The target is dephospho-CoA kinase from Ignicoccus.

Target sequence: MVKLIIVTTGLPGSGKGTFAKVAEQLKIPVIVMGDIVRSEVVRRGLDLTPENIRRVALQLREEEGSIAVAKRVAEKIRGLESCAVVIDGVRSLDEVEVFRKLGKVVIISIEAPFEVRLGRVLKRGRVDDVSEEELRKRDELEISLGIDKVMRNAEIVIENVSTLQDFVDKSKRLLSELLRTYCY

Starting nanobody, numbered sequentially along the chain: QVQLQESGGGLVQAGGSLRLSCAASGRTFRPNLMGWYRQAPGKERELVATITFLGDTKYADSVRGRFTIARDNAKNTVYLQMNSLNPEDTAVYYCNARRKFLVLGEEYDYWGQGTQVTVSS

Backbone model:
């Protein structure tokens, strides 16, 4: 039975994907909120296209409310044999409250300064539309959708401001400490 | 609201030991940094020791080798073991917890009410 539910949050370029990979290396299951929507697209007999994914996400919210995806994640959590789980892609405190009914929730904010995140985004892209201004607009959009409220409720902040290996090591140390605290 | 509750202070003879405890209220509160500060009469408050959630420690030079800070993350509690106490250690000891939100640019400090430590010669 899951005892520890780790909710990750962070702005684009912060390192959530790397954190999730470290969790998987430690045999901690990772549930991505978006994968629930993709699974529902397949269940409805639809092709996995961006348009169908968007449409089904909207339909779930219309039919079942703002926590539709979180309810499905909760059912997956109930079926896990692991002591801990990482939930990636949570966007609201309402979703967090669904998970608090199942176990101990720890919200981890994965953070890097704007300049560091900009450097990472520019390495991937070579076009000016992946500019300082575009990243600012993306950050503002995420904040307007409520990520700042989830971040303010984070119990733990982990900084991703140095090398990849530094962040991997910090992530391993943090996840190992959480397992020791709540699972062993 | 977050509250810090110190315990373990008191009167002790020089050369003796005390162990301070500080429990943070609020079961969802896990500050990144916890520590101890002290303030002797007529002096400014000074750092004694800090410890991160991951166990990384820092000590003031005046207490290095005599004091040990430890943290129990499950109980959200920090401890200060004080050995080989001398009269210069006499002070009010304050527990501190800090939350820093790098991206949001916000920092919150929480302080306990303090516990008196008196070392007689």
């Amino acid at each position: 039975m899951v005892k520890l539910i780790i909710v990750t949050t962070g702005l684009p370029g912060s390192g959530k994907g790397t954190f999730a990979k470290v969790a998987e290396q430690l045999k901690i299951p990772v549930i991505v909120m978006g994968d629930i929507v993709r699974s529902e697209v397949v269940r409805r007999g639809l092709d996995l296209t961006p348009e169908n994914i968007r449409r089904v996400a909207l339909q779930l919210r219309e039919e079942e409310g703002s926590i539709a995806v979180a309810k499905r994640v909760a059912e997956k959590i109930r079926g896990l044999e692991s002591c801990a789980v990482v939930i990636d892609g949570v966007r609201s405190l309402d979703e967090v409250e669904v998970f608090r009914k199942l176990g101990k929730v720890v919200i981890i904010s994965i953070e890097a300064p704007f300049e560091v995140r900009l450097g990472r985004v520019l390495k991937r892209g070579r076009v000016d539309d992946v500019s300082e201004e575009e990243l600012r607009k993306r950050d503002e959009l995420e904040i307007s959708l409520g990520i700042d409220k989830v971040m303010r409720n984070a119990e733990i902040v982990i900084e991703n401001v140095s090398t990849l290996q530094d962040f991997v090591d910090k992530s391993k140390r943090l996840l190992s400490e959480l397992l020791r605290t709540y699972c062993y | 609201q977050v509250q810090l509750q110190e315990s373990g202070g008191g009167l002790v003879q020089a050369g003796g030991s005390l162990r301070l405890s500080c429990a943070a209220s609020g079961r969802t509160f896990r500050p990144n940094l916890m520590g101890w500060y002290r303030q002797a009469p007529g002096k400014e408050r000074e750092l004694v020791a800090t410890i991160t959630f991951l166990g990384d420690t820092k000590y003031a030079d005046s207490v290095r080798g005599r004091f040990t800070i430890a943290r129990d993350n499950a109980k959200n509690t920090v401890y200060l073991q004080m050995n080989s106490l001398n009269p210069e250690d006499t002070a009010v000891y304050y527990c501190n917890a800090r939350r820093k939100f790098l991206v949001l640019g916000e920092e919150y400090d929480y302080w306990g009410q303090g516990t008196q430590v008196t070392v007689s010669s």

All structures and outcomes described here were computed from models of the interface, not measured.

The first mutant, F53I/R99F/L102P, was predicted to be harmful, and the starting design was kept. In CDR2, F53 had rested against the target's I156, L174, E177 and L178. In CDR3, R99 had hydrogen-bonded to the backbone of target R152 and A154, and the L102 backbone to target E111. Proline lacks a backbone NH, a possible liability, but the mutant could not be placed reliably.

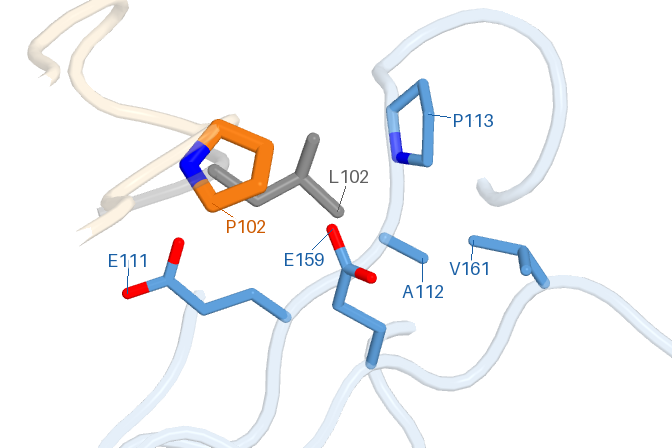
L102P near target E111, A112, P113 and E159, with the old side chain gray, the new one orange and the target's residues blue. Only one of the repeated predictions is pictured each time, with dashes for its possible hydrogen bonds; a bond that most other predictions lack is treated as absent in the text.

D56N/R99I/L104R was also predicted to be harmful, leaving the binding mode uncertain. It removed the charge that paired D56 in CDR2 with target R173, along with R99's hydrogen-bonding group. It also put a positive charge at CDR3 position 104, where leucine had lain against target M151 and R152. Any of these could have contributed.

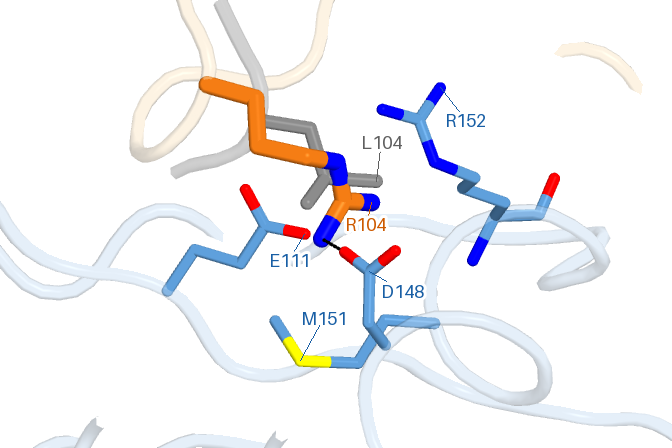
L104R near target D148, M151 and R152.

V103S, in CDR3, was predicted to be helpful and became the best design so far. Valine had contacted target L11, E111 and M151. Serine kept the L11 contact and the backbone hydrogen bond to E111, while adding hydrogen bonds to E111 and the A112 backbone. A small hydroxyl probably suited this partly polar site. Nearby, the binder's F101 reached target E111 and L104 reached D148, although F53 lost L178.

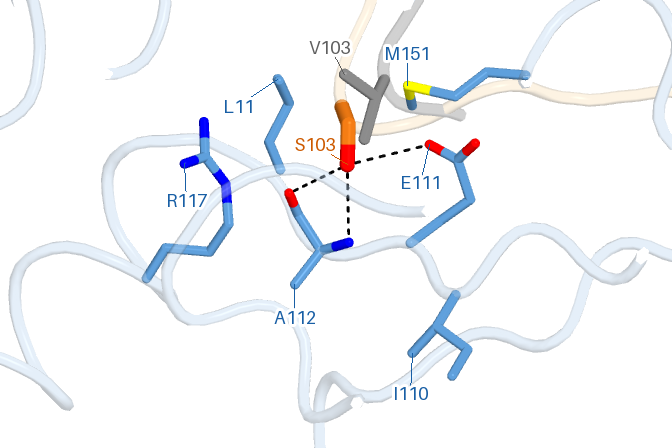
V103S near target L11, E111, A112 and M151.

Made on this new background, R99G was predicted to be very harmful. Glycine has no side chain to reach the target backbone at R152 and A154, and no dependable complex emerged. The arginine probably anchored CDR3, though glycine's flexibility may also have unsettled the loop.

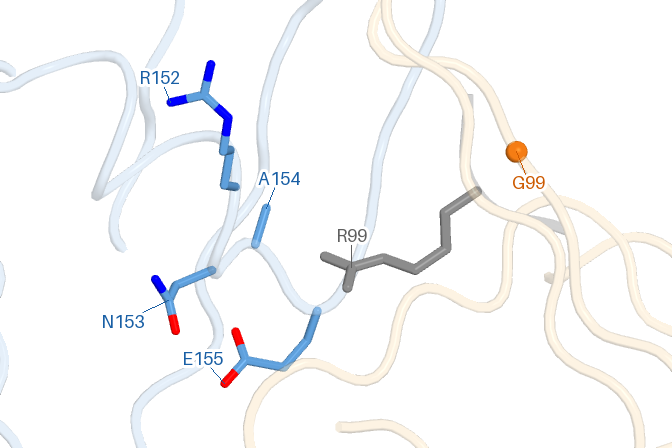
R99G near target R152, N153, A154 and E155.

The prediction for the CDR3 mutant R99Y/L102Y/Y108N was strongly harmful. Y108 had only grazed target R152, while L102 had lain along A112, P113 and E159. The new contacts could not be established, but losing R99 was a plausible cause, given the result with glycine.

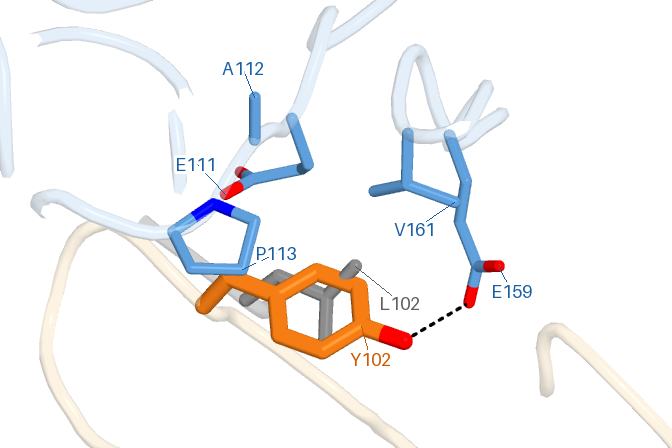
L102Y near target E111, A112, P113 and E159.

R30K/K100L/F101R was predicted to do considerable harm, with no clear binding orientation. R30 in CDR1 had hydrogen-bonded to target Y182 and, backbone to backbone, to E155. K100 in CDR3 had only skimmed target V157 and E159. F101 had sat against E111, R152 and V157, so an arginine there might have been repelled by R152.

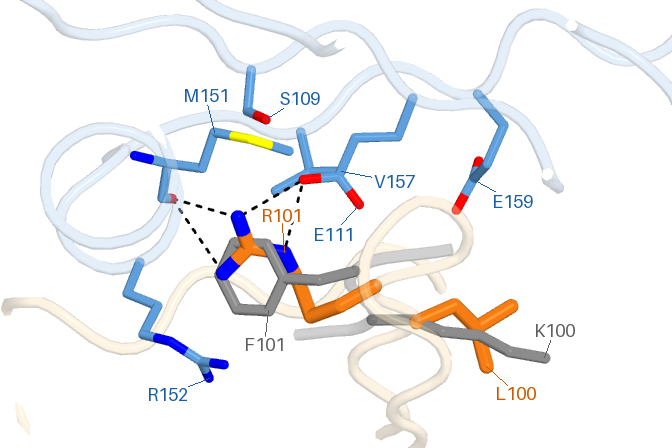
F101R and K100L near target E111, R152, V157 and E159.

S103R proved very harmful in the prediction. Although arginine might seem a natural partner for target E111, the model found no convincing fit. The site beside target L11 and A112, which had accepted valine and serine, was probably too tight for it.

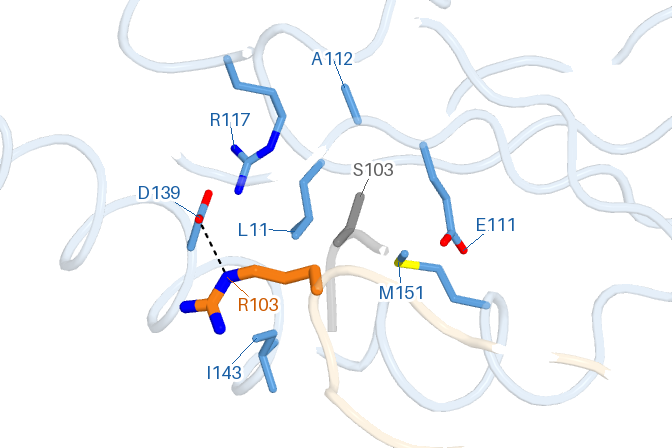
S103R near target L11, E111, A112 and R117.

L102I was predicted to be harmless but brought no gain, so leucine stayed. Isoleucine preserved the backbone hydrogen bond to target E111 and the contacts with A112, P113 and E159, as might be expected of a similar hydrophobic side chain. It added contact with E111, while the binder's R30 lost its backbone bond to E155.

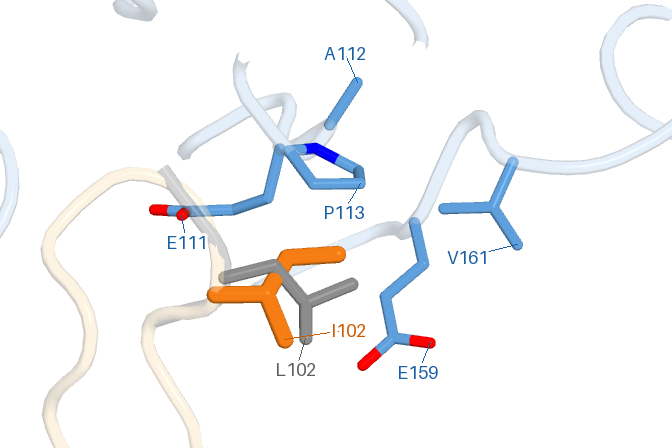
L102I near target E111, A112, P113 and E159.

For P31N/F53M/Y108E, the predicted effect was severely harmful. P31 in CDR1 and Y108 had only brushed target E155 and R152, respectively, whereas F53 had lain against I156, L174 and E177. With no trustworthy structure for the mutant, the contacts could not show which substitution was responsible.

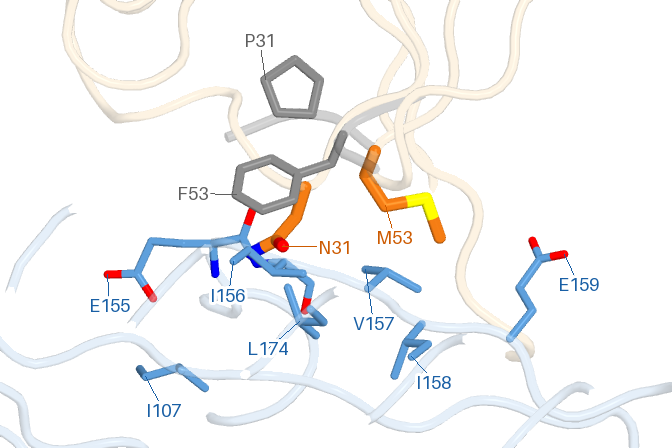
F53M and P31N laid onto the earlier design's pose, near target E155, I156 and L174.

N32L, in CDR1, was predicted to be harmful. Leucine sat more closely against target V157 than asparagine had, but the binder's F101 lost contact with that valine, and R30 lost its backbone bond to E155. The new hydrophobic contact seemed to come at the expense of the surrounding fit.

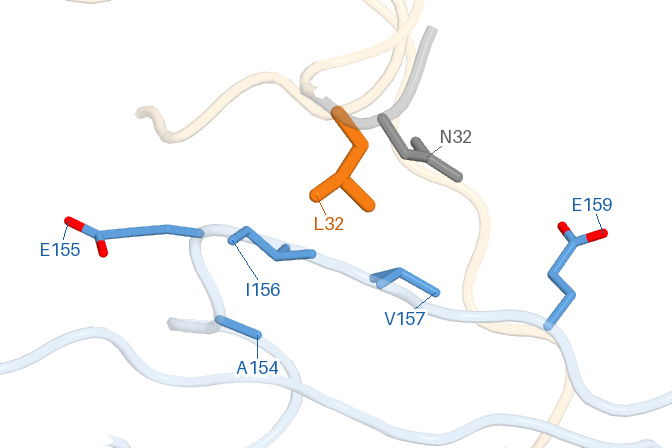
N32L near target E155, I156 and V157.

P31V came out as harmless in the prediction, and was not carried forward. Like proline, valine made only glancing contact with target E155, suggesting a peripheral position. R30's backbone bond to E155 disappeared again, so losing that bond was not necessarily costly.

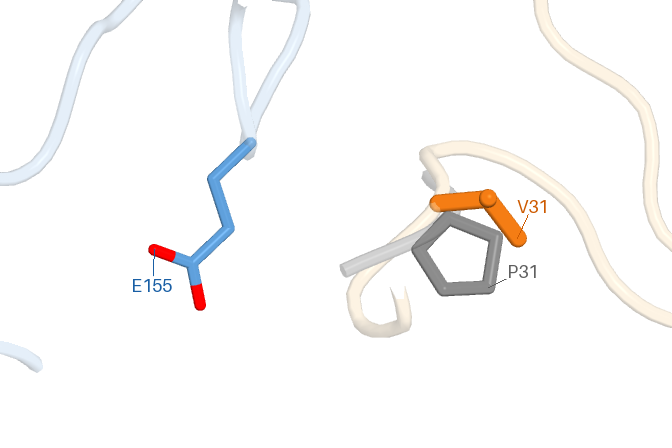
P31V near target E155.

R27L/N32Q/S103L was predicted to be highly harmful and gave no reliable complex. R27 in CDR1 had made no lasting contact, and N32 had only slight contact with target V157. Leucine at 103 removed serine's hydroxyl and added bulk beside target L11, E111 and A112, making it a likely but unproven culprit.

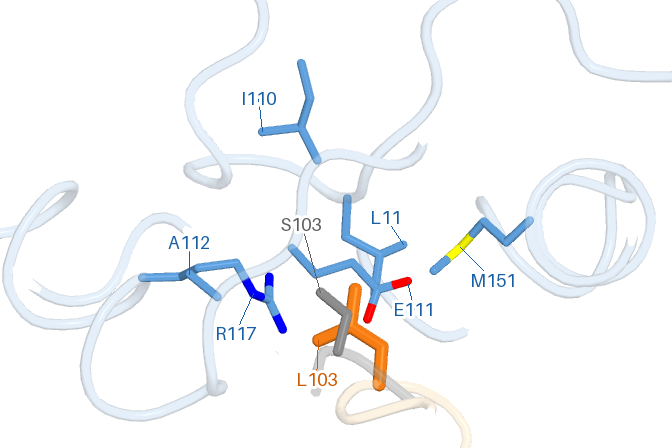
S103L near target L11, E111, A112 and M151.

On its own, S103M was predicted to be very harmful, and the binder's position became uncertain. Losing the hydroxyl seemed an incomplete explanation, since valine had fitted without one. Like arginine and leucine, methionine was probably too long for the site.

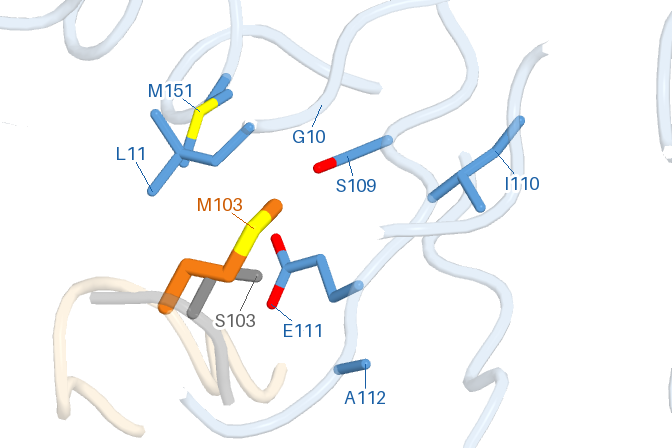
S103M near target L11, E111, A112 and M151.

A strongly harmful effect was predicted for N32Y/F101R/L102K. It added bulk at position 32 near target V157, placed arginine near target R152, and swapped the leucine beside A112 and P113 for a charged side chain. Crowding or charge could have mattered, but no firm placement was available to distinguish them.

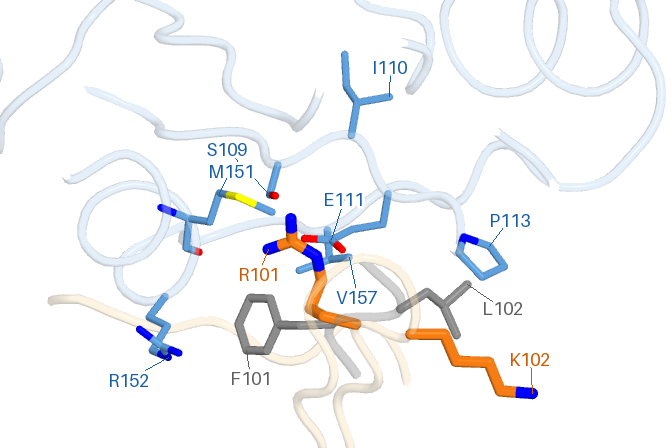
F101R and L102K laid onto the earlier design's pose, near target E111, P113, R152 and V157.

The CDR3 substitutions K100E/L102Q/Y108W were together predicted to be very harmful. Position 100 became negative near target E159, position 102 became polar beside P113, and position 108 grew larger near R152. Repulsion and lost hydrophobic contact were both possible, though the structure was too uncertain to confirm either.

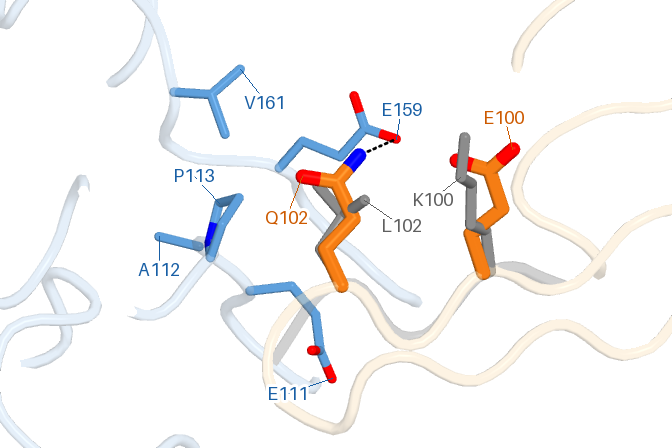
L102Q and K100E near target E111, P113 and E159.

T28Q/D56R/E106N was likewise predicted to be severely harmful, without a well-defined complex. T28 in CDR1 had been marginal, at target E155. However, D56 and the CDR3 residue E106 had formed salt bridges with target R173 and R152, respectively. Reversing the first charge and neutralizing the second probably spoiled that pairing.

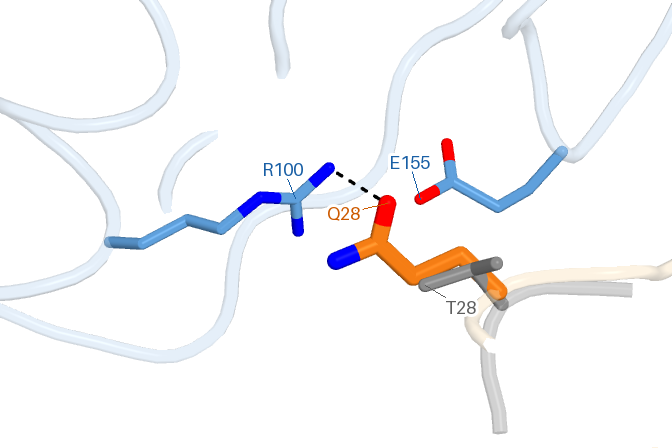
T28Q near target R100 and E155.

R30S/F101H/S103V was predicted to be harmless overall and did not replace the best design so far. S30 gave up arginine's hydrogen bonds but also removed a positive charge near target K104. V103 regained target M151 and lost serine's extra bonds, while H101 formed a hydrogen bond to E111. Since valine had earlier done worse than serine, the other substitutions may have compensated.

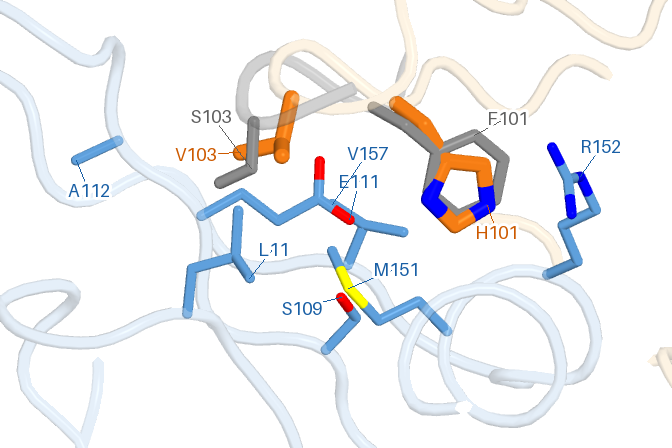
S103V and F101H near target L11, E111, M151 and V157.

F53M/G55R/F101H was predicted to be very helpful and became the best design so far. G55 in CDR2 had made no steady contact, but R55 formed a salt bridge with target E177. M53 kept only I156 of phenylalanine's partners, perhaps making room for the binder's R30, which now touched I156 and also paired with E177. H101 hydrogen-bonded to target E111, while S103 lost its side-chain bond to that residue. Better charge pairing was a plausible explanation, but none of these substitutions was tested alone.

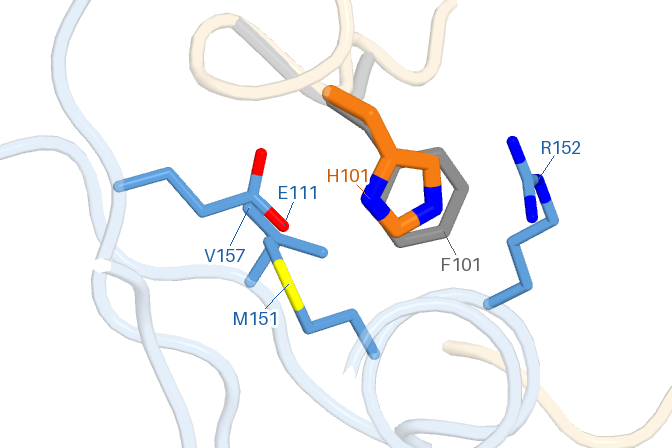
F101H near target E111, M151, R152 and V157.

The best design overall carried F53M/G55R/F101H/V103S. It had a confidently modelled interface and was predicted to be a large improvement on the start.

Final sequence: QVQLQESGGGLVQAGGSLRLSCAASGRTFRPNLMGWYRQAPGKERELVATITMLRDTKYADSVRGRFTIARDNAKNTVYLQMNSLNPEDTAVYYCNARRKHLSLGEEYDYWGQGTQVTVSS

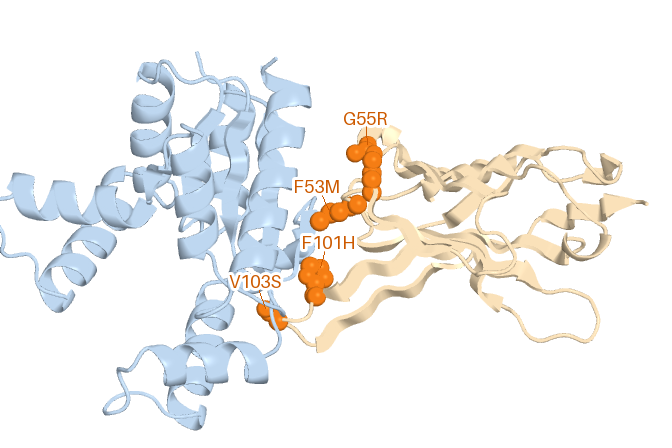
The whole final complex, with the target pale blue, the binder pale orange and side chains that differ from the start as orange spheres.

For this target, the predictions favored a CDR3 fitted closely around E111. The clearest evidence supported arginine at binder position 99, bonding to the target backbone, and a small residue at 103, preferably serine. Position 102 accepted leucine or isoleucine against target A112 and P113. Position 101 accommodated phenylalanine or histidine, the latter able to hydrogen-bond to E111.

Support for the remaining preferences came from combined substitutions. The favored design matched the charges on the target's helices, with binder R30 and R55 facing E177, D56 facing R173, and E106 facing R152. It also kept hydrophobic side chains at binder positions 53 and 104, against target I156 and M151.

The predictions argued against replacing the binder's R99, putting long side chains at 103, or placing leucine at 32. Less conclusively, they disfavored arginine at 101, departures from leucine-like chemistry at 102, and loss of the acidic residues at 56 and 106.